Designing a nanobody against PqqA binding protein

The target is the bacterial PqqA binding protein: MAALTTQTIVRLTPTYRLQWEPVQNAYVLLYPEGMVTLNATAGEILTRCDGMHRVAEIIADLQRLYPETDAATHLSADVLEFMEIARNEGWLRTV

The starting nanobody, numbered sequentially along its chain like the target: EVQLVESGGGLVQTGDSLRLSCAASGSDVSDLTMAWFRQAPGKQRELVARVLKFDVTIYADFAKVRFTISRDTAKQTVYLQMSSLRPEDTAVYYCAVQIGDDMYWGQGTQVTVSS

Co-folded model of the target and the binder:
Amino acid sequence: MAALTTQTIVRLTPTYRLQWEPVQNAYVLLYPEGMVTLNATAGEILTRCDGMHRVAEIIADLQRLYPETDAATHLSADVLEFMEIARNEGWLRTV
Amino acid sequence: EVQLVESGGGLVQTGDSLRLSCAASGSDVSDLTMAWFRQAPGKQRELVARVLKFDVTIYADFAKVRFTISRDTAKQTVYLQMSSLRPEDTAVYYCAVQIGDDMYWGQGTQVTVSS
């Protein structure tokens, strides 16, 4: 299975529903067997996984939300690593 | 070799809360997937909750409202906060850590919920 790259396009797997939960102040993924709770950054990543954008485009958009310049390098690596975790868990697929 | 020691189990009444702890030693577990499982007599061991890198948490459906998994990296400890306990929550609760493709388990702590 090939590693994700910044040119990969990803989408949320249809059986998972991403929601903002105001009471918990957190994003959650809901599916029939359980629930995933996400920090804000992970949630913002998944909201952009729509099957229409390359990873590079998602990273660029997130950099506008988190404008600290030194974080930009770590943001790219962290986004790719999180997306690999999410793919391994079945939350995302490649297009 | 990693060692996991669970604590905090015991006998409680329906509706009570209980906090389980799992202290890890022998390896740095800060970025590793850790989990709580439970096994009632005569049943298969089942996942309760997992915490992954980036502190992403995953709950089984029965646990998603009443249980919270968390991690204290400084103490190398994972917790399971259980609330609104019911007799069907009676089980041995096991802490686990995933290292590579392998799972490592603690000895378990008994939780018994009476009417």

Every structure and every effect on binding here is a computed prediction rather than a measurement.

In the binder's CDR2, L52 touches target E89, V56 touches target L38 and W91, and Y59 lies against target M35, sharing a backbone hydrogen bond with it. What happens to binding with L to V at position 52, V to L at position 56 and Y to I at position 59?

Prediction: It likely goes down sharply. The candidate has no reliable placement on the target, and no single replacement can be blamed. The starting design remains the incumbent, the best so far.

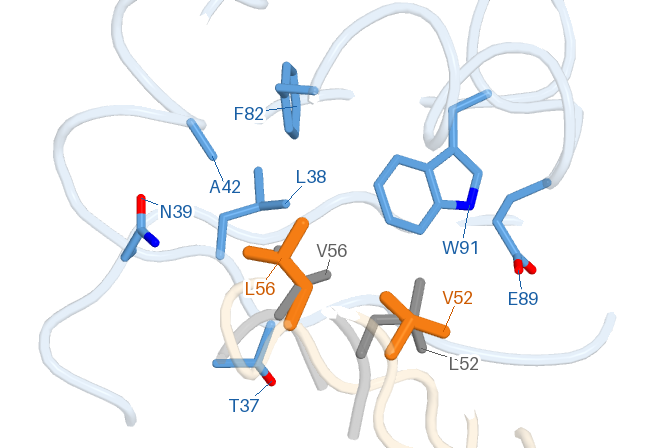
V to L at position 56 and L to V at position 52 near target L38, E89 and W91, with old side chains gray, new ones orange and target residues blue. Here and below, any dashes link polar atoms that lie close in one sampled model; only those that persist from model to model count as bonds in the text.

Binder V56 rests against target L38 and W91. Would V to I at position 56, alone, be a gain or a loss for binding?

Prediction: A large gain. I56 keeps W91 and reaches target F82 in place of L38, although binder F54 loses touch with target D78 and binder Y59 keeps only its hydrogen bond to M35. The extra carbon probably fills the space by the aromatic rings better. This candidate becomes the incumbent.

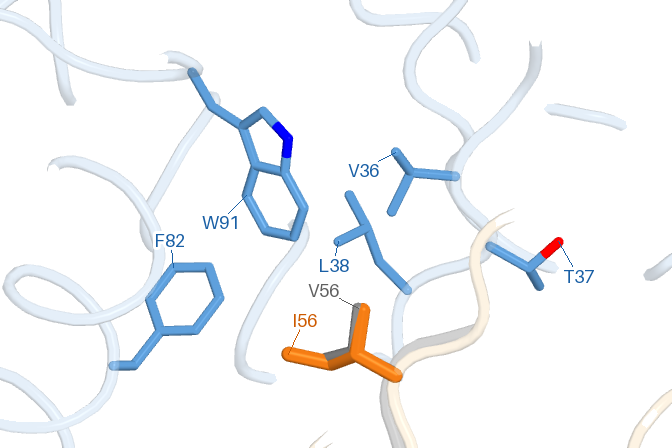
V to I at position 56, with target L38, F82 and W91.

Binder K53, in CDR2, leans on target E81 and forms a salt bridge with it. Would K to N at position 53 disrupt binding?

Prediction: Yes, severely. N53 still hydrogen bonds to E81, and binder F54 and I56 pick up target D78 and L38, respectively. A short, neutral amide apparently cannot replace lysine's charge and reach, so K53 stays.

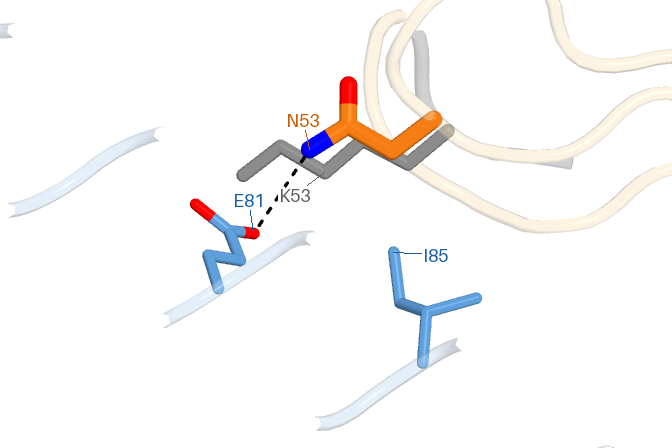
K to N at position 53, with target E81 and I85.

Binder F54, in CDR2, sits against the target's helical E81, F82 and I85, and its backbone hydrogen bonds to target N39. Could you tell me whether F to L at position 54 makes binding tighter or looser than the incumbent's?

Prediction: Much looser, unfortunately. L54 retains F82 and I85 but loses E81 and the bond to N39. Leucine is probably too small to cover the surface that the ring spans, and F54 is kept.

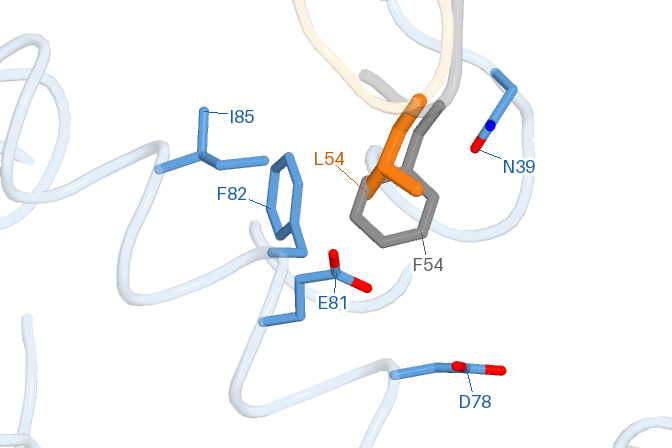
F to L at position 54, with target N39, E81, F82 and I85.

Binder D102, in CDR3, makes no lasting contact with the target. How does a candidate with D to E at position 102 compare with the incumbent in affinity?

Prediction: It matches the incumbent closely. E102 also stays clear of the target, so lengthening this acid seems to matter little. The replacement is not adopted.

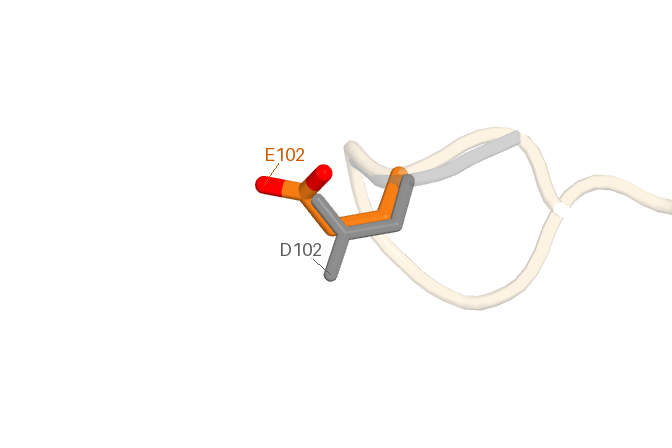
D to E at position 102, with no target residue near enough to draw.

Binder F54 covers target E81, F82 and I85, I56 touches target F82 and W91, and I58, also in CDR2, touches target V36 and W91. What happens to binding with F to Y at position 54, I to V at position 56 and I to V at position 58?

Prediction: It likely stays put, and so does the incumbent. Y54 keeps the old contacts, adds target D78, and hydrogen bonds to D78 and E81. V56 keeps only W91, V58 keeps only V36, and binder L52 gains W91. Since valine at 56 was much poorer before, the other replacements may be compensating.

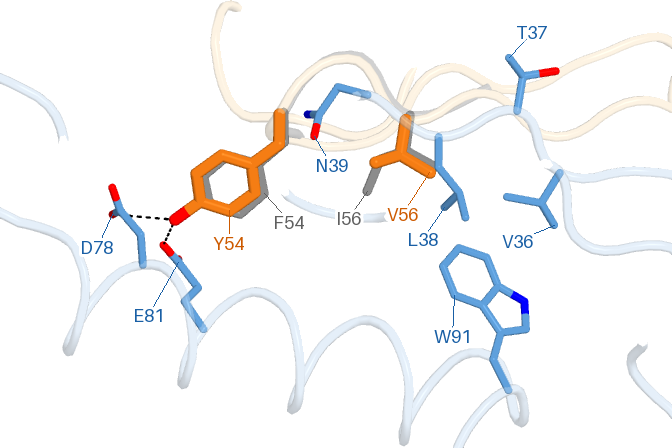
F to Y at position 54 and I to V at position 56, with target D78, E81 and W91.

Binder F54 bonds to target N39 beside the helix, I58 touches target V36 and W91, and Y59 pairs backbones with target M35. Would F to M at position 54, I to T at position 58 and Y to N at position 59 be a gain or a loss?

Prediction: A loss, so all are dropped. M54 keeps the helix contacts but not the N39 bond. T58 keeps only V36, N59 preserves the backbone pairing, and binder L52 gains W91. Losing aromatic rings or making position 58 polar could each contribute.

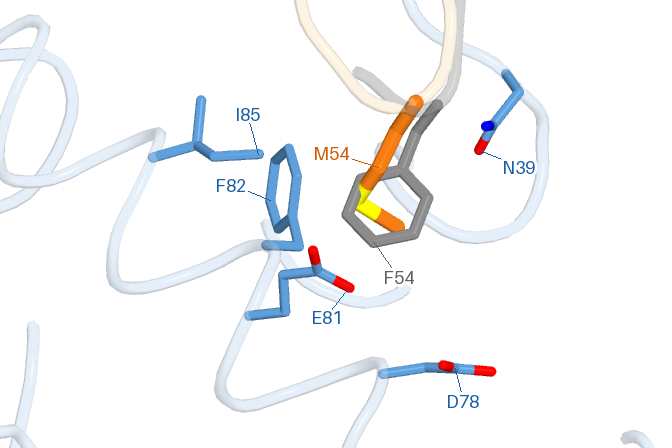
F to M at position 54, with target N39, E81, F82 and I85.

Binder F54 meets target E81, F82 and I85, T57 in CDR2 pairs backbones with target T37, and I58 meets target V36 and W91. Would F to Y at position 54, T to S at position 57 and I to L at position 58 disrupt binding?

Prediction: Yes, badly, and the incumbent stands. Y54 hydrogen bonds to E81 and target N39 but loses F82. S57 and L58 retain the old contacts, and binder L52 gains W91. Tyrosine was tolerated in another combination, so its neighbours may matter, but the contacts do not settle the cause.

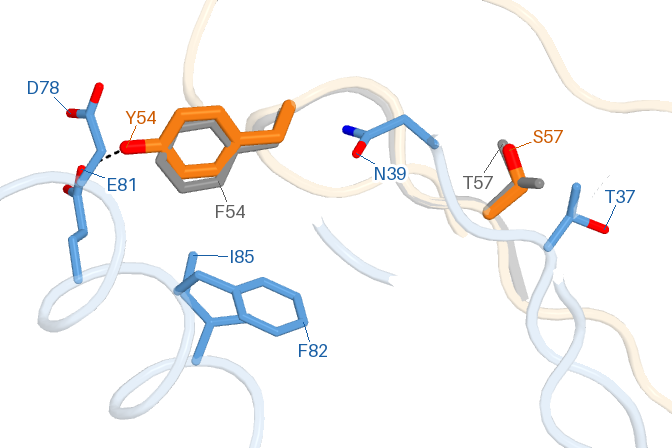
F to Y at position 54 and T to S at position 57, with target T37, E81, F82 and I85.

Binder T57 holds target T37 through a backbone hydrogen bond. Does T to D at position 57 make binding tighter or looser than the incumbent's?

Prediction: Neither; it binds about as well. D57 keeps the bond, and binder Y59 settles against target M35 again. A backbone link plausibly leaves some freedom in the side chain. T57 is retained.

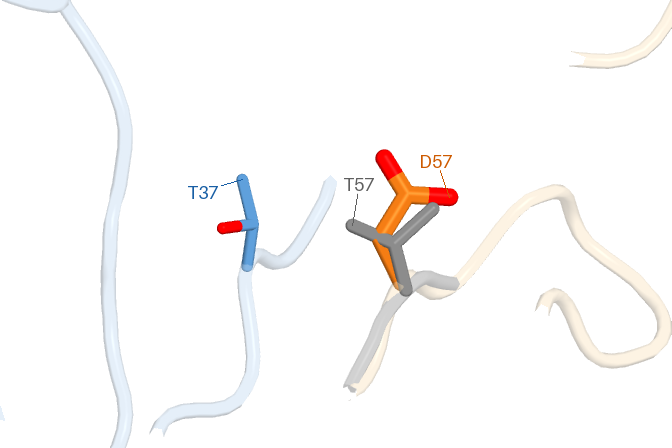
T to D at position 57, with target T37.

In CDR2, binder R50 forms a salt bridge with target E89, L52 touches the same glutamate, and I58 touches target V36 and W91. How does a candidate with R to L at position 50, L to Y at position 52 and I to K at position 58 compare in affinity?

Prediction: It falls short of the incumbent and is set aside. L50 loses contact with the target, while K58 takes over the E89 salt bridge and keeps V36. Y52 meets target I85, E89 and W91 and hydrogen bonds to E89, and binder F54 regains target D78. These new contacts may only partly make up for the arginine.

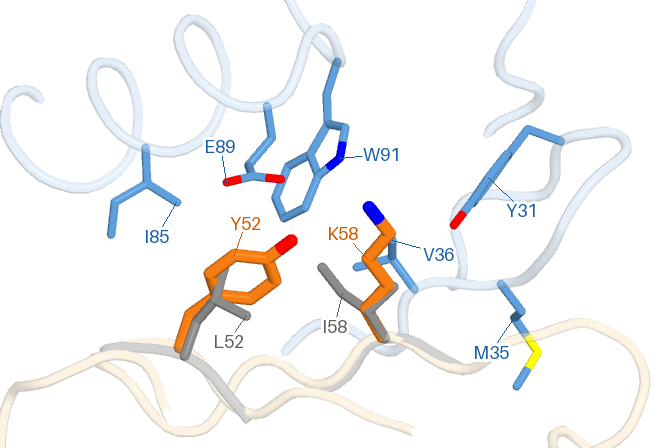
I to K at position 58 and L to Y at position 52, with target V36, I85, E89 and W91.

Binder I58 lies against target V36 and W91. What happens to binding with only I to R at position 58?

Prediction: It likely goes down steeply, with no dependable bound arrangement. A long, charged side chain probably fits poorly by these hydrophobic residues, particularly with binder R50 already serving target E89. I58 stays.

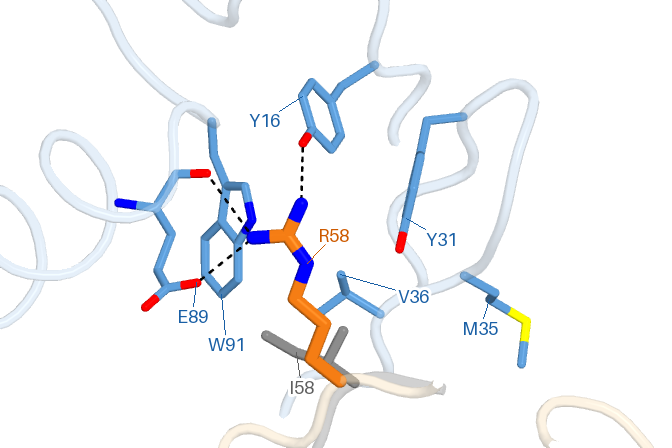
I to R at position 58, with target V36, E89 and W91.

Binder L52 touches target E89, I56 touches target F82 and W91, and Y59 bonds to the backbone of target M35. Would L to V at position 52, I to K at position 56 and Y to W at position 59 be a gain or a loss?

Prediction: A large loss, leaving no trustworthy complex and the same incumbent. Burying lysine's charge among aromatic rings is a plausible cause, though the other replacements may share the blame.

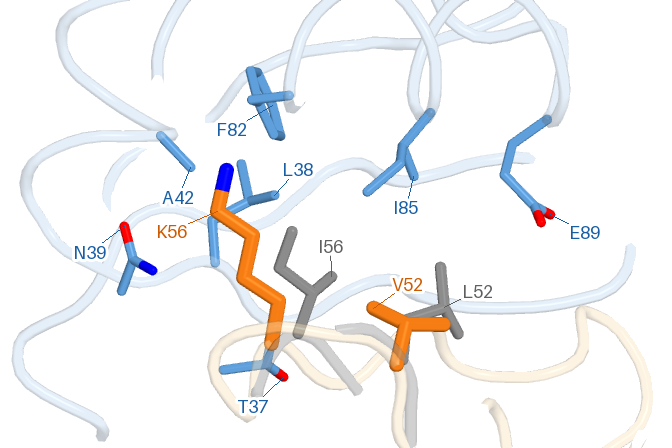
I to K at position 56 and L to V at position 52, laid onto the incumbent's pose near target L38, F82 and E89.

Binder L52 contacts target E89, F54 contacts target E81, F82 and I85, and Y59 pairs with target M35. Would L to N at position 52, F to H at position 54 and Y to M at position 59 disrupt binding?

Prediction: Yes, heavily, and none is kept. The candidate cannot be placed with any certainty. More polar side chains at 52 and 54 may weaken hydrophobic contact, but their effects are not separated from that of M59.

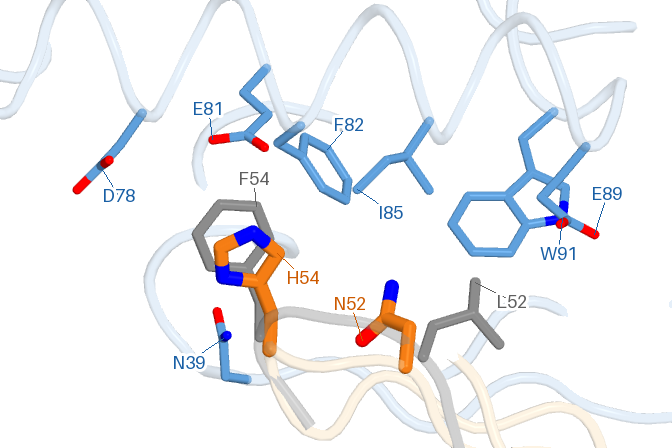
F to H at position 54 and L to N at position 52, overlaid on the incumbent's pose near target F82, I85 and E89.

Binder K53 pairs its charge with target E81, F54 covers target E81, F82 and I85, and Y59 bonds to target M35. Could you tell me whether K to R at position 53, F to I at position 54 and Y to N at position 59 tighten or loosen binding?

Prediction: They loosen it greatly, and no convincing complex emerges. Arginine preserves the charge, so the lost ring at 54 is a reasonable suspect, as leucine's result suggests, though it is not isolated here. The incumbent holds.

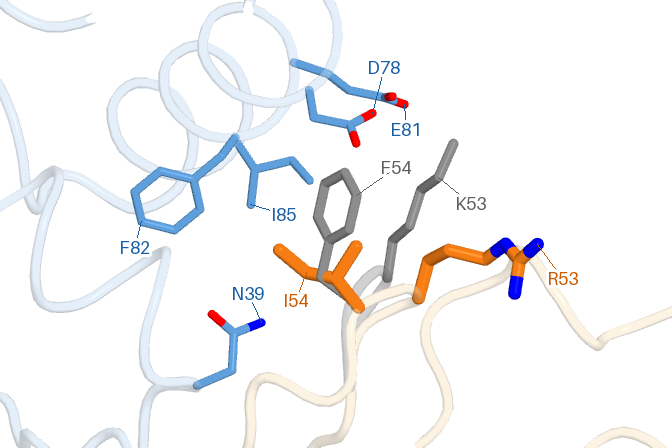
F to I at position 54 and K to R at position 53, overlaid on the incumbent's pose near target E81, F82 and I85.

Binder T57 pairs backbones with target T37, I58 touches target V36 and W91, and Q98 in CDR3 has no persistent target contact. How does a candidate with T to K at position 57, I to V at position 58 and Q to D at position 98 compare in affinity?

Prediction: It outperforms the incumbent and takes its place. K57 keeps the backbone bond, V58 touches only V36, binder L52 gains W91, and D98 stays off the target. Similar shifts around W91 appeared in candidates that did not improve, so the contacts do not explain the gain, and no one replacement earns the credit.

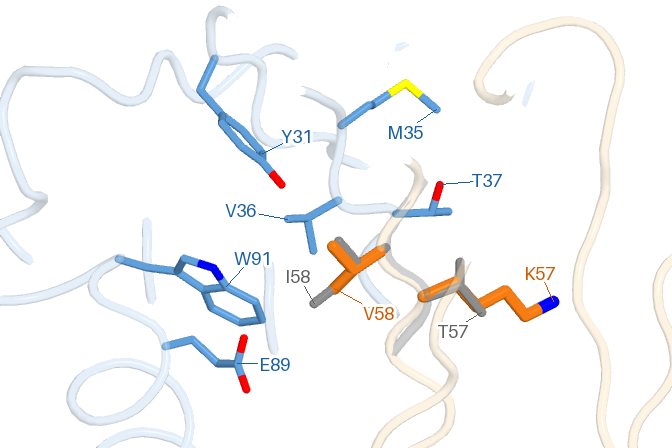
I to V at position 58 and T to K at position 57, with target V36, T37 and W91.

Binder Y59 still shares a backbone hydrogen bond with target M35. What happens to binding with Y to L at position 59?

Prediction: It likely goes down, so Y59 remains. L59 keeps the bond, and the contacts offer no explanation. The ring may help support the binder's own strand.

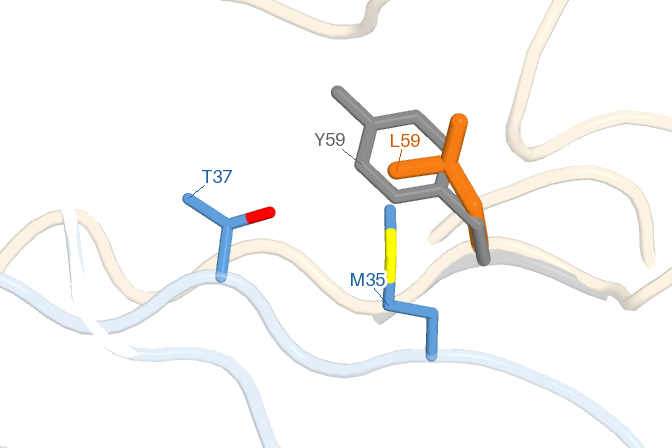
Y to L at position 59, with target M35 and T37.

Binder R50 forms a salt bridge with target E89. Would R to L at position 50, alone, be a gain or a loss?

Prediction: A large loss, with no credible placement, so R50 stays. Leucine cannot pair with glutamate. The earlier candidate carrying L50 did keep a bound arrangement, perhaps because its K58 and Y52 engaged E89 instead.

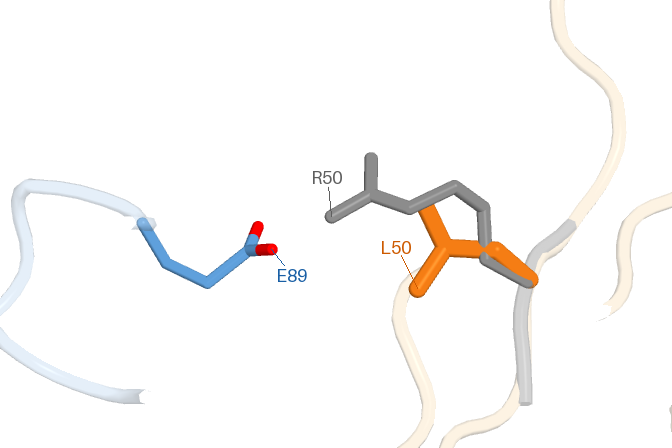
R to L at position 50, overlaid on the incumbent's pose beside target E89.

The best design overall carries V to I at position 56, T to K at position 57, I to V at position 58 and Q to D at position 98. Its interface is modelled with confidence, and it is predicted to bind far better than the start.

Its sequence is: EVQLVESGGGLVQTGDSLRLSCAASGSDVSDLTMAWFRQAPGKQRELVARVLKFDIKVYADFAKVRFTISRDTAKQTVYLQMSSLRPEDTAVYYCAVDIGDDMYWGQGTQVTVSS

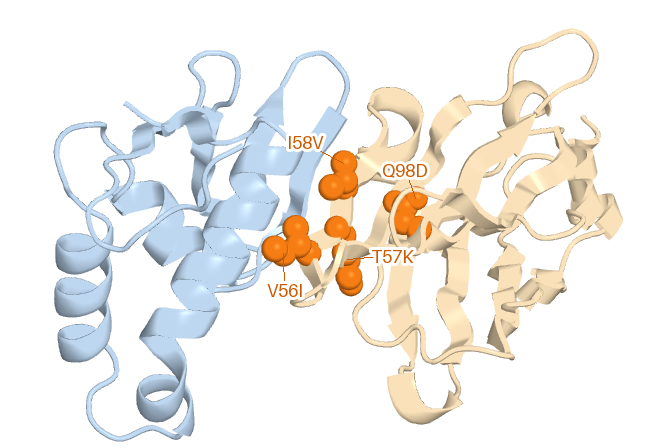
The final complex, with the target pale blue, the binder pale orange and side chains that differ from the start as orange spheres.

What does this target want from a binder? The predictions favor an interface carried by CDR2, with positive charges from binder R50 and K53 meeting the target's helical E89 and E81. They favor an aromatic ring at binder position 54 against target E81, F82 and I85, with phenylalanine the safer choice. Isoleucine at 56, against target F82 and W91, is the clearest single gain, and is accompanied by leucine at 52 and valine or isoleucine at 58.

Binder positions 57 and 59 pair backbones with target T37 and M35, while framework D61 bonds to the backbone of target E33 and framework K64 touches M35. Position 57 accepts either charge, whereas 59 fares best as tyrosine. The predictions argue against removing either salt bridge, giving up the ring at 54, or placing long, charged side chains at 58 and probably 56.